The binder covers an arginine-rich helix near the N-terminus of a bacterial HNH endonuclease, along with the loops around it. It is an antibody Fv, with each chain numbered sequentially. Residues marked HC (heavy chain) or LC (light chain) are the binder's, and all others are the target's.

Target: MEAALQRRVWRRADGRCEYCHLPQAGSQAAFEIDHIVARHHHGRTVPGNLALSCAVCNGYKGPNLTGRDPRSGKITPLFHPRRHKWSYHFRYEGGTRIGRTVIGRTTVGVLRINHP

Starting design: VH: QVQLLESGGKLVKPGGSLRLSCAASGFTTPGLFMIWIRQAPGKGLEWISYIFVYQDLTIYADSLMGRFTISRDNAKNSLYLQMNSLRTEDTAVYYCAREDGKKDDETDEYEYEVHWGQGTLVTVSS VL: DIVMTQSPLSLPVTPGEPASISCRSSQSLVDDDGDTYLEWYLQKPGQSPQLLIYLASKRYSGVPDRFSGSGSGTDFTLKISRVEAEDAGVYYCMQDYADPNTFGGGTKVEIK

In silico complex, binder last:
Amino acid sequence: MEAALQRRVWRRADGRCEYCHLPQAGSQAAFEIDHIVARHHHGRTVPGNLALSCAVCNGYKGPNLTGRDPRSGKITPLFHPRRHKWSYHFRYEGGTRIGRTVIGRTTVGVLRINHP
Amino acid sequence: QVQLLESGGKLVKPGGSLRLSCAASGFTTPGLFMIWIRQAPGKGLEWISYIFVYQDLTIYADSLMGRFTISRDNAKNSLYLQMNSLRTEDTAVYYCAREDGKKDDETDEYEYEVHWGQGTLVTVSS
Amino acid sequence: DIVMTQSPLSLPVTPGEPASISCRSSQSLVDDDGDTYLEWYLQKPGQSPQLLIYLASKRYSGVPDRFSGSGSGTDFTLKISRVEAEDAGVYYCMQDYADPNTFGGGTKVEIK
């Protein structure tokens, strides 16, 4: 990945995981730029398909684009950092991220966002 | 108040070496990227090199790779430029710059932040 | 390397009049998402450069609205709607699309 593109992604993310908002500055593990749609699924290496991710979110997300809503059991899209607004789907309760929507709840569960 | 302060610029003879420093103060984070840019007297701006703060990734202008080395001390929040085999055409003011991201959680609007130091003069002359 | 060509090299301007500065890149600065990675800087006499415009058209924080950027692809323009004495200096375009980042040669704006 070209360094100029990496710089754009890091700058856009404000140095934070774009799924859980954990700052890199507060973390021991290096964050990674991950493909929202995996390259295995023909995801392009372009700003619109890239997100900065902490190790936990990156690991649990893997190639997944959907999960099950814990309330309804329905197959639901995961939060998409380029297409969705974070504050619409999540809120803080202290240090805990709470899913406000079907997408938010599914994403918290699949990515284990509140994992210590 | 945030500040970048370059130091180490002085008169050196061709073939000599010099290390420049850039100290960051007043910032609450180490930043995302730090950069060296230079400007020869009466000339335009020339990008030299940058380093990712969290990735230890360095990129150089092709014409300067091999003579100059960028480095960073994460504990001191300081940037360095080691310059070797100096030539008269390396005479310039050397600027340090720092790029940060800024994003509003409410609006999702991205706001680009960049800070420049005041520069330090390197003169290469016999 | 992406070559950035500015014109004019020097631009004398009467206070209160508009000014227009052109920049051309040797290749497109537009990525696959449609963003244009072009920046404008002003270097006032005796000062370090300051950012005016990023992403071709977005004003940097604290920059007066008399400054505007436009263009896409390879042709870009910085406009100052009413030049003030404090606008004197050298204006640079810079591409942030590819490594190495490259600057235009500069346009010196002088107040007459």

Nothing here is measured: the structures are computed, and each outcome reflects how a prediction model rates the interface.

## Variant 1: LC 101

Mutating LC asparagine 101 to leucine makes binding more likely, by the model. Both side chains only graze Arg7, so the local contacts explain little, though HC Leu57 now rests against Ala3. The leucine is carried forward.

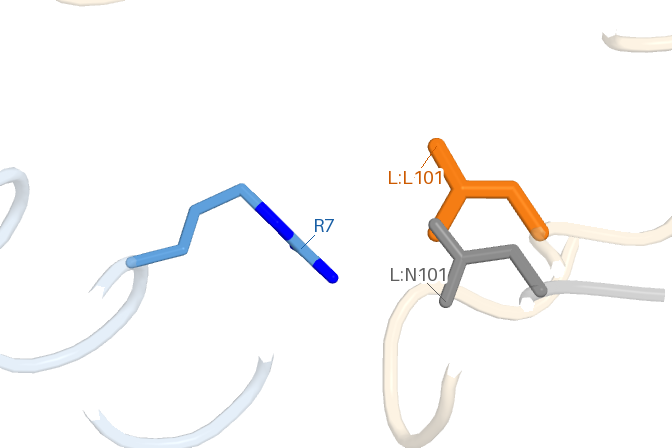
LC asparagine 101 to leucine near Arg7, with the old side chain gray, the new one orange and target residues blue. Dashes in these pictures mark polar contacts in a single prediction; the text follows the consensus of the predictions, so the two can differ.

## Variant 2: HC 33, 99 and 109

With HC phenylalanine 33 to tyrosine, glutamate 99 to tyrosine and glutamate 109 to serine, predicted binding is far less likely. In the best design so far, HC Phe33 lies against Arg7, HC Glu99 forms a salt bridge with Arg11, and HC Glu109 has no stable contact. The variant cannot be placed reliably. Crowding around the arginines is one possible cause.

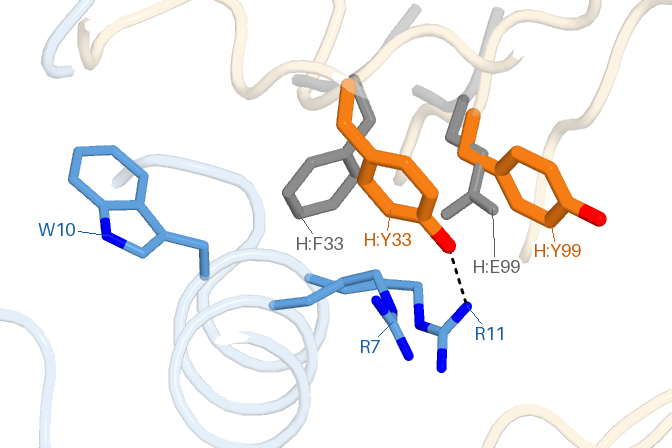
HC phenylalanine 33 and glutamate 99, each to tyrosine, with Arg7, Trp10 and Arg11.

## Variant 3: HC 33, LC 37 and 96

HC phenylalanine 33 to methionine, LC tyrosine 37 to aspartate and LC aspartate 96 to alanine leave the design much less likely to bind, by the model. They remove the rings against Arg7 and Arg8 and the carboxylate bridging Arg7 and Arg11. No dependable complex emerges, and any of these losses could be responsible.

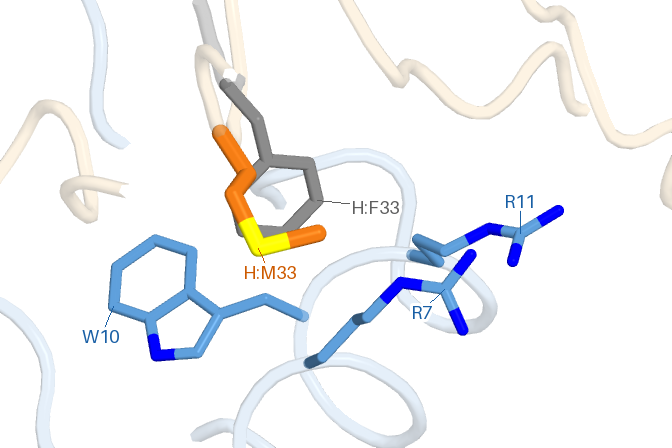
HC phenylalanine 33 to methionine, with Arg7, Trp10 and Arg11.

## Variant 4: HC 50 and LC 99

Pairing HC tyrosine 50 to glutamate with LC aspartate 99 to asparagine sharply lowers the modelled chance of binding. Both original residues hold Arg7, the tyrosine by packing and a hydrogen bond, the aspartate by a salt bridge. The variant's placement is uncertain, which suggests a new acid cannot simply replace that arrangement.

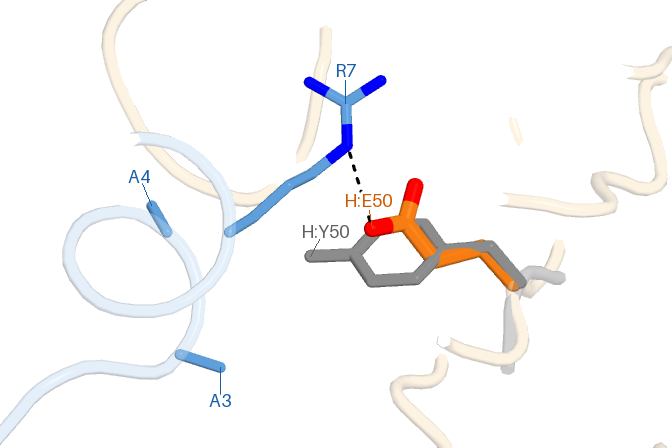
HC tyrosine 50 to glutamate, with Ala3, Ala4 and Arg7.

## Variant 5: HC 109 and LC 97

HC glutamate 109 to tryptophan plus LC tyrosine 97 to tryptophan is less likely to bind, by the model. HC 109 still has no lasting contact. LC Trp97 keeps the backbone hydrogen bond to Arg8 and adds packing against it, so the contacts do not explain the decline.

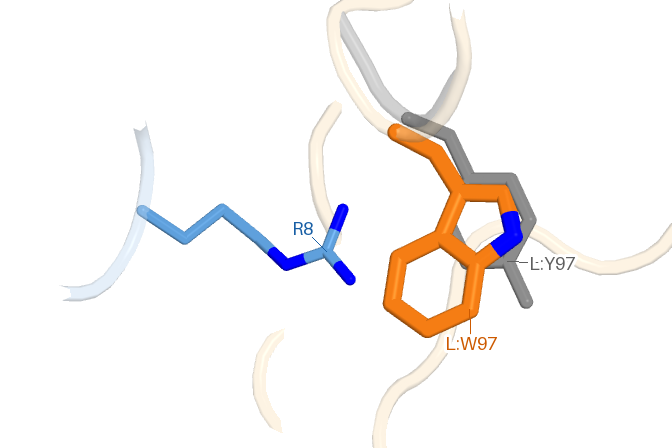
LC tyrosine 97 to tryptophan beside Arg8.

## Variant 6: LC 37 and 101

After LC tyrosine 37 to aspartate and leucine 101 to serine, the model finds binding far less likely. The tyrosine lay against Arg8 and the leucine grazed Arg7, but now no trustworthy complex forms. Both variants carrying LC Asp37 fare badly, hinting that Arg8 prefers a ring here, though neither isolates the mutation.

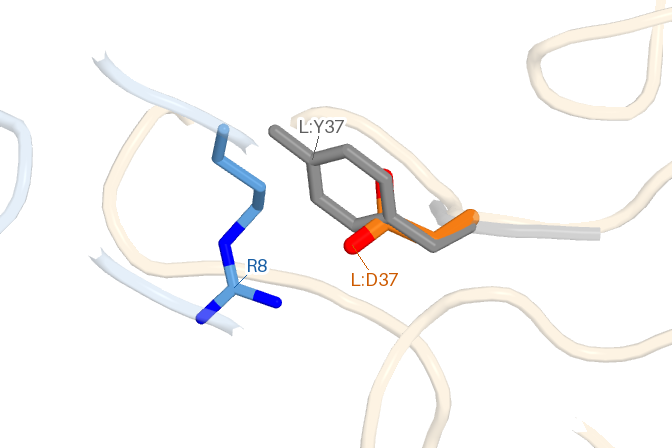
LC tyrosine 37 to aspartate near Arg8, overlaid on the earlier design's pose.

## Variant 7: HC 50 and 52

Changing both HC tyrosine 50 and phenylalanine 52 to tryptophan makes predicted binding much less likely. HC Tyr50 hydrogen-bonds to Arg7, while HC Phe52 fits against Gln6, Arg7 and Trp10. The model cannot settle on a position for the variant, perhaps because the larger rings do not fit against the helix.

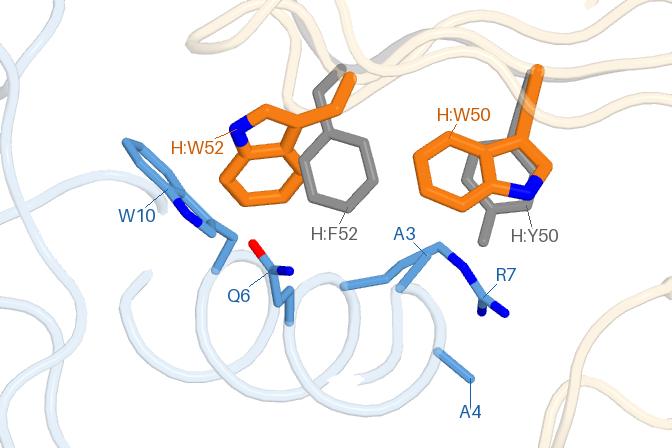
HC tyrosine 50 and phenylalanine 52, each to tryptophan, overlaid on the earlier pose with Gln6, Arg7 and Trp10.

## Variant 8: HC 33 and LC 97

For HC phenylalanine 33 to lysine with LC tyrosine 97 to tryptophan, the computed likelihood of binding drops steeply. The originals meet Arg7 and Arg8 respectively, and the variant has no reliable placement. LC Trp97 still allowed a complex in variant 5, so suspicion falls on the lysine, which puts positive charge beside Arg7.

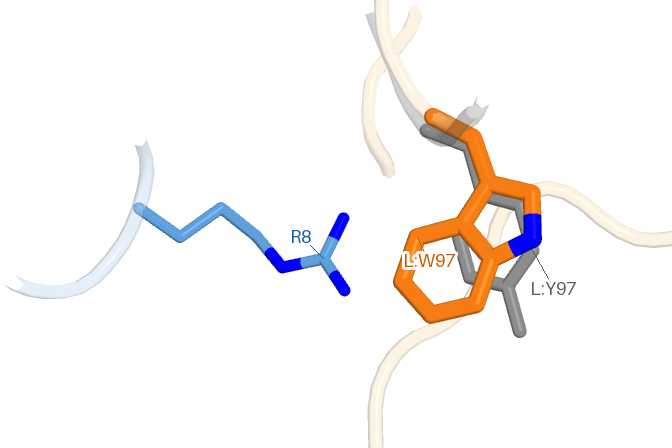
LC tyrosine 97 to tryptophan near Arg8, overlaid on the earlier pose.

## Variant 9: HC 57, 108 and 110

Together, HC leucine 57 to glutamine, aspartate 108 to tyrosine and tyrosine 110 to leucine make binding less likely, by the model. Packing on Ala3 fades to a light touch. HC 108 trades Lys85 and Trp86, including a hydrogen bond to the latter's backbone, for His21. HC 110, formerly against Arg11 and Asp14, only brushes Arg11 and Arg12. HC Asp105 also loses its salt bridge to Arg16, so the cost may be spread widely.

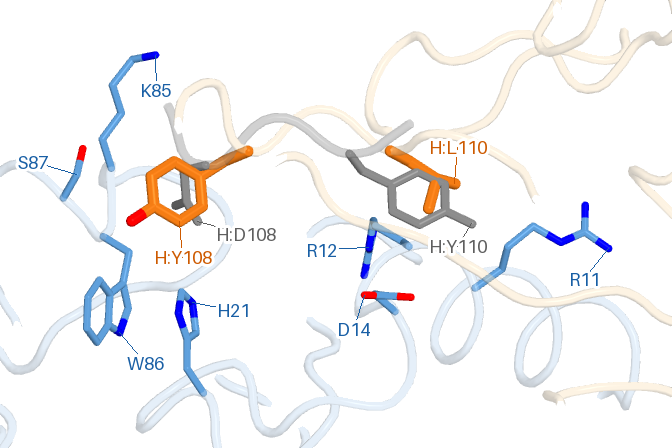
HC aspartate 108 to tyrosine and tyrosine 110 to leucine, with Arg11, Arg12, Asp14, His21, Lys85 and Trp86.

## Variant 10: HC 29 and 110

HC threonine 29 to lysine with tyrosine 110 to valine raises the predicted likelihood of binding. The threonine had no stable contact, whereas the lysine forms a salt bridge with Asp14. The valine sits against Arg12 instead of Arg11 and Asp14, and HC Tyr112 gains a hydrogen bond to Arg11. These gains may outweigh HC Asp100 coming near the like-charged Asp14. Both mutations are kept.

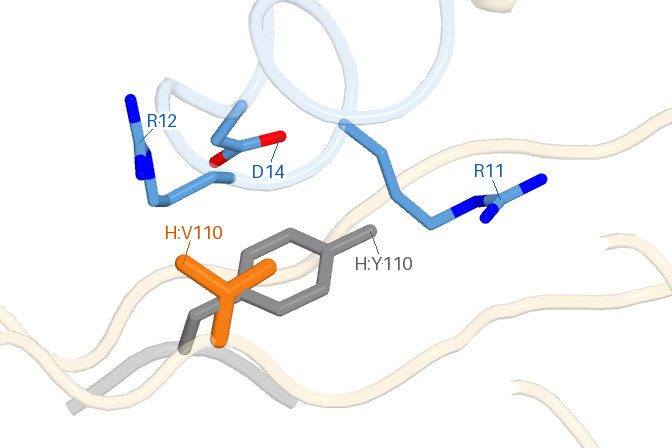
HC tyrosine 110 to valine, with Arg11, Arg12 and Asp14.

## Variant 11: HC 52

On its own, HC phenylalanine 52 to tryptophan is far less likely to bind, by the model. The phenyl ring nestles among Ala3, Gln6, Arg7 and Trp10, and the tryptophan version yields no convincing complex. The niche is probably too tight for an indole, which could also account for variant 7.

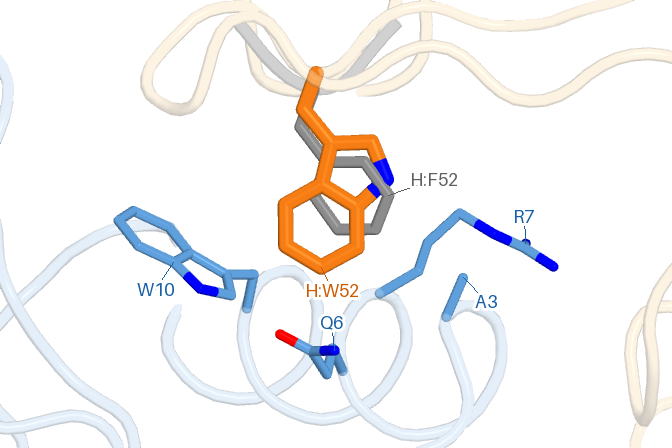
HC phenylalanine 52 to tryptophan, with Ala3, Gln6, Arg7 and Trp10.

## Variant 12: HC 55, 103 and 110

The model rates HC glutamine 55 to phenylalanine, lysine 103 to aspartate and valine 110 to glutamate as much less likely to bind. The glutamine hydrogen-bonded to Trp10, the lysine lay against Asp14 with a backbone hydrogen bond, and the valine met Arg12. With the variant's position unresolved, repulsion between HC Asp103 and Asp14 is only a plausible contributor.

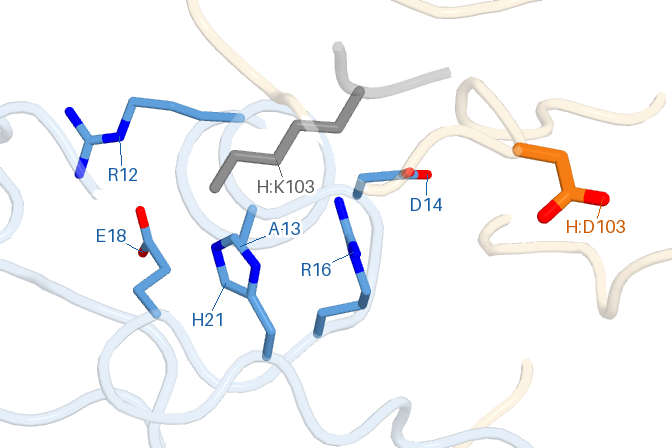
HC lysine 103 to aspartate, overlaid on the earlier pose with Arg12, Asp14 and Arg16.

## Variant 13: HC 52, 99 and 112

HC phenylalanine 52 to isoleucine, glutamate 99 to phenylalanine and tyrosine 112 to glutamine bring a large fall in the modelled chance of binding. Isoleucine keeps Gln6 and Arg7 but loses Ala3 and Trp10. At Arg11, the HC 99 salt bridge becomes mere packing, and HC 112 retains only its hydrogen bond. HC Gln55 also loses its bond to Trp10. New contacts elsewhere, including LC Asp96 with Arg7, apparently cannot compensate.

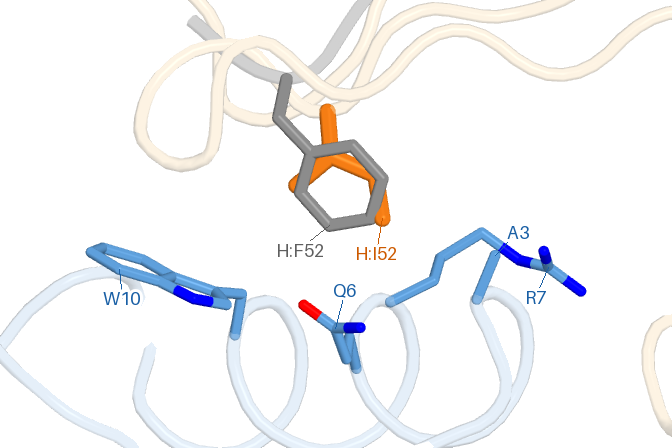
HC phenylalanine 52 to isoleucine, with Ala3, Gln6, Arg7 and Trp10.

## Variant 14: HC 57, 99 and 101

With HC leucine 57 to lysine, glutamate 99 to glutamine and glycine 101 to threonine, the design is more likely to bind, by the model. The lysine, like the leucine, only skims the start of the helix. Glutamine holds Arg11 by a hydrogen bond instead of a salt bridge. Where glycine hardly reached Asp14, threonine hydrogen-bonds to it and packs against Arg11. LC Asp96 gains a salt bridge to Arg7, while HC Lys29 loses its own to Asp14. Credit cannot be apportioned, and all three mutations go forward.

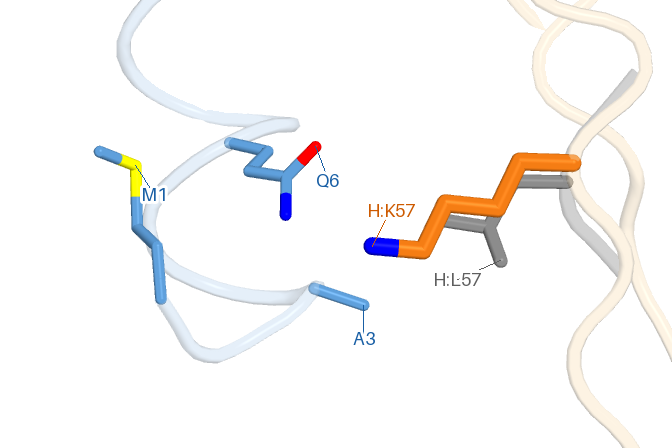
HC leucine 57 to lysine, with Met1, Ala3 and Gln6.

## Variant 15: HC 112

HC tyrosine 112 to valine leaves the predicted chance of binding about the same. Packing against Arg11 disappears, suggesting that this contact is dispensable while other residues surround the arginine. The best design so far keeps its tyrosine.

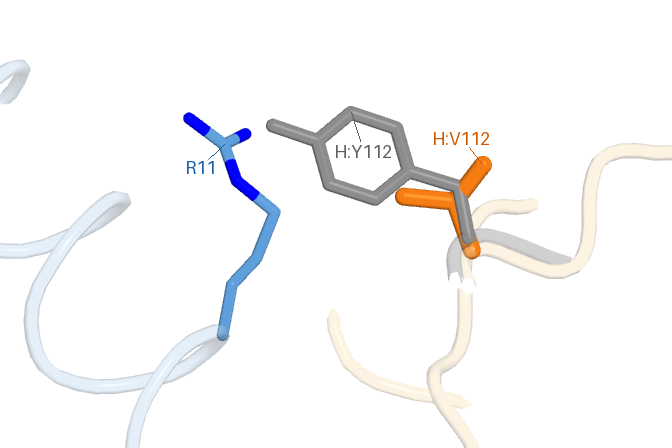
HC tyrosine 112 to valine near Arg11.

## Variant 16: LC 31 and 96

LC aspartate 31 to proline with aspartate 96 to glutamine is far less likely to bind, by the model. The proline gives up a salt bridge and close packing with Arg8. The glutamine keeps a backbone hydrogen bond to Arg7, but salt bridges to Arg7 and Arg11 give way to a hydrogen bond with Arg11. Although LC Glu39 now pairs with Arg11, removing two acids from this basic surface is the likely cost.

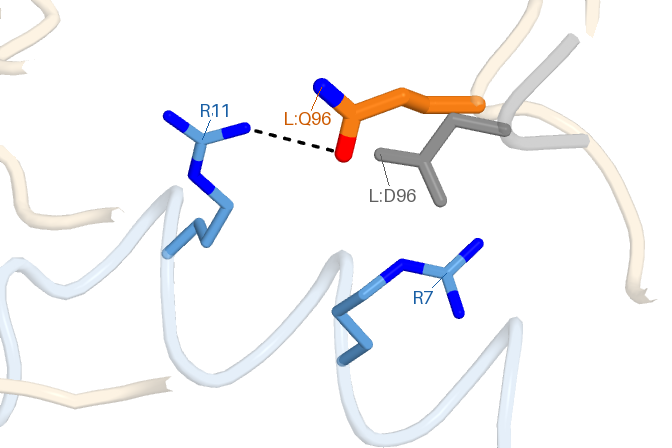
LC aspartate 96 to glutamine, with Arg7 and Arg11.

## What this target wants

The best design overall is variant 14, carrying LC Leu101 and HC Lys29, Lys57, Gln99, Thr101 and Val110. It has a confidently predicted interface and is far more likely to bind than the starting design, by the model.

Final design: VH: QVQLLESGGKLVKPGGSLRLSCAASGFTKPGLFMIWIRQAPGKGLEWISYIFVYQDKTIYADSLMGRFTISRDNAKNSLYLQMNSLRTEDTAVYYCARQDTKKDDETDEVEYEVHWGQGTLVTVSS VL: DIVMTQSPLSLPVTPGEPASISCRSSQSLVDDDGDTYLEWYLQKPGQSPQLLIYLASKRYSGVPDRFSGSGSGTDFTLKISRVEAEDAGVYYCMQDYADPLTFGGGTKVEIK

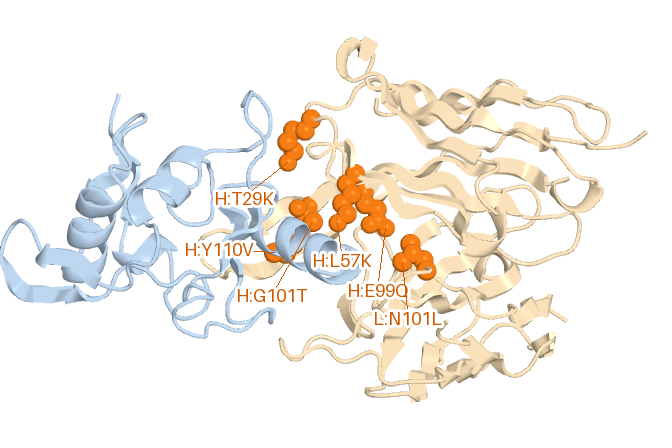
The final complex, with the target pale blue, the binder pale orange and side chains that differ from the start as orange spheres.

The predictions favor surrounding Arg7, Arg8 and Arg11 with both rings and acids: HC Phe33, HC Tyr50 and LC Tyr37 for packing, and LC Asp31, Asp96 and Asp99 for salt bridges. That evidence comes from combined mutations. The clearest single preference is phenylalanine over tryptophan at HC 52, between Ala3, Gln6, Arg7 and Trp10.

Around Arg11 and Asp14, the favored design uses neutral hydrogen-bonding side chains at HC 99 and 101, keeps HC Lys103, and pairs HC Asp105 with Arg16. HC 110 and 112 can do without their rings.

The predictions argue against bulkier rings at HC 50, 52 and 99, stripping the LC acids, and placing like charges beside Arg7 or Asp14. They also give no support to swapping the rings against the arginines for acids, even on so basic a surface.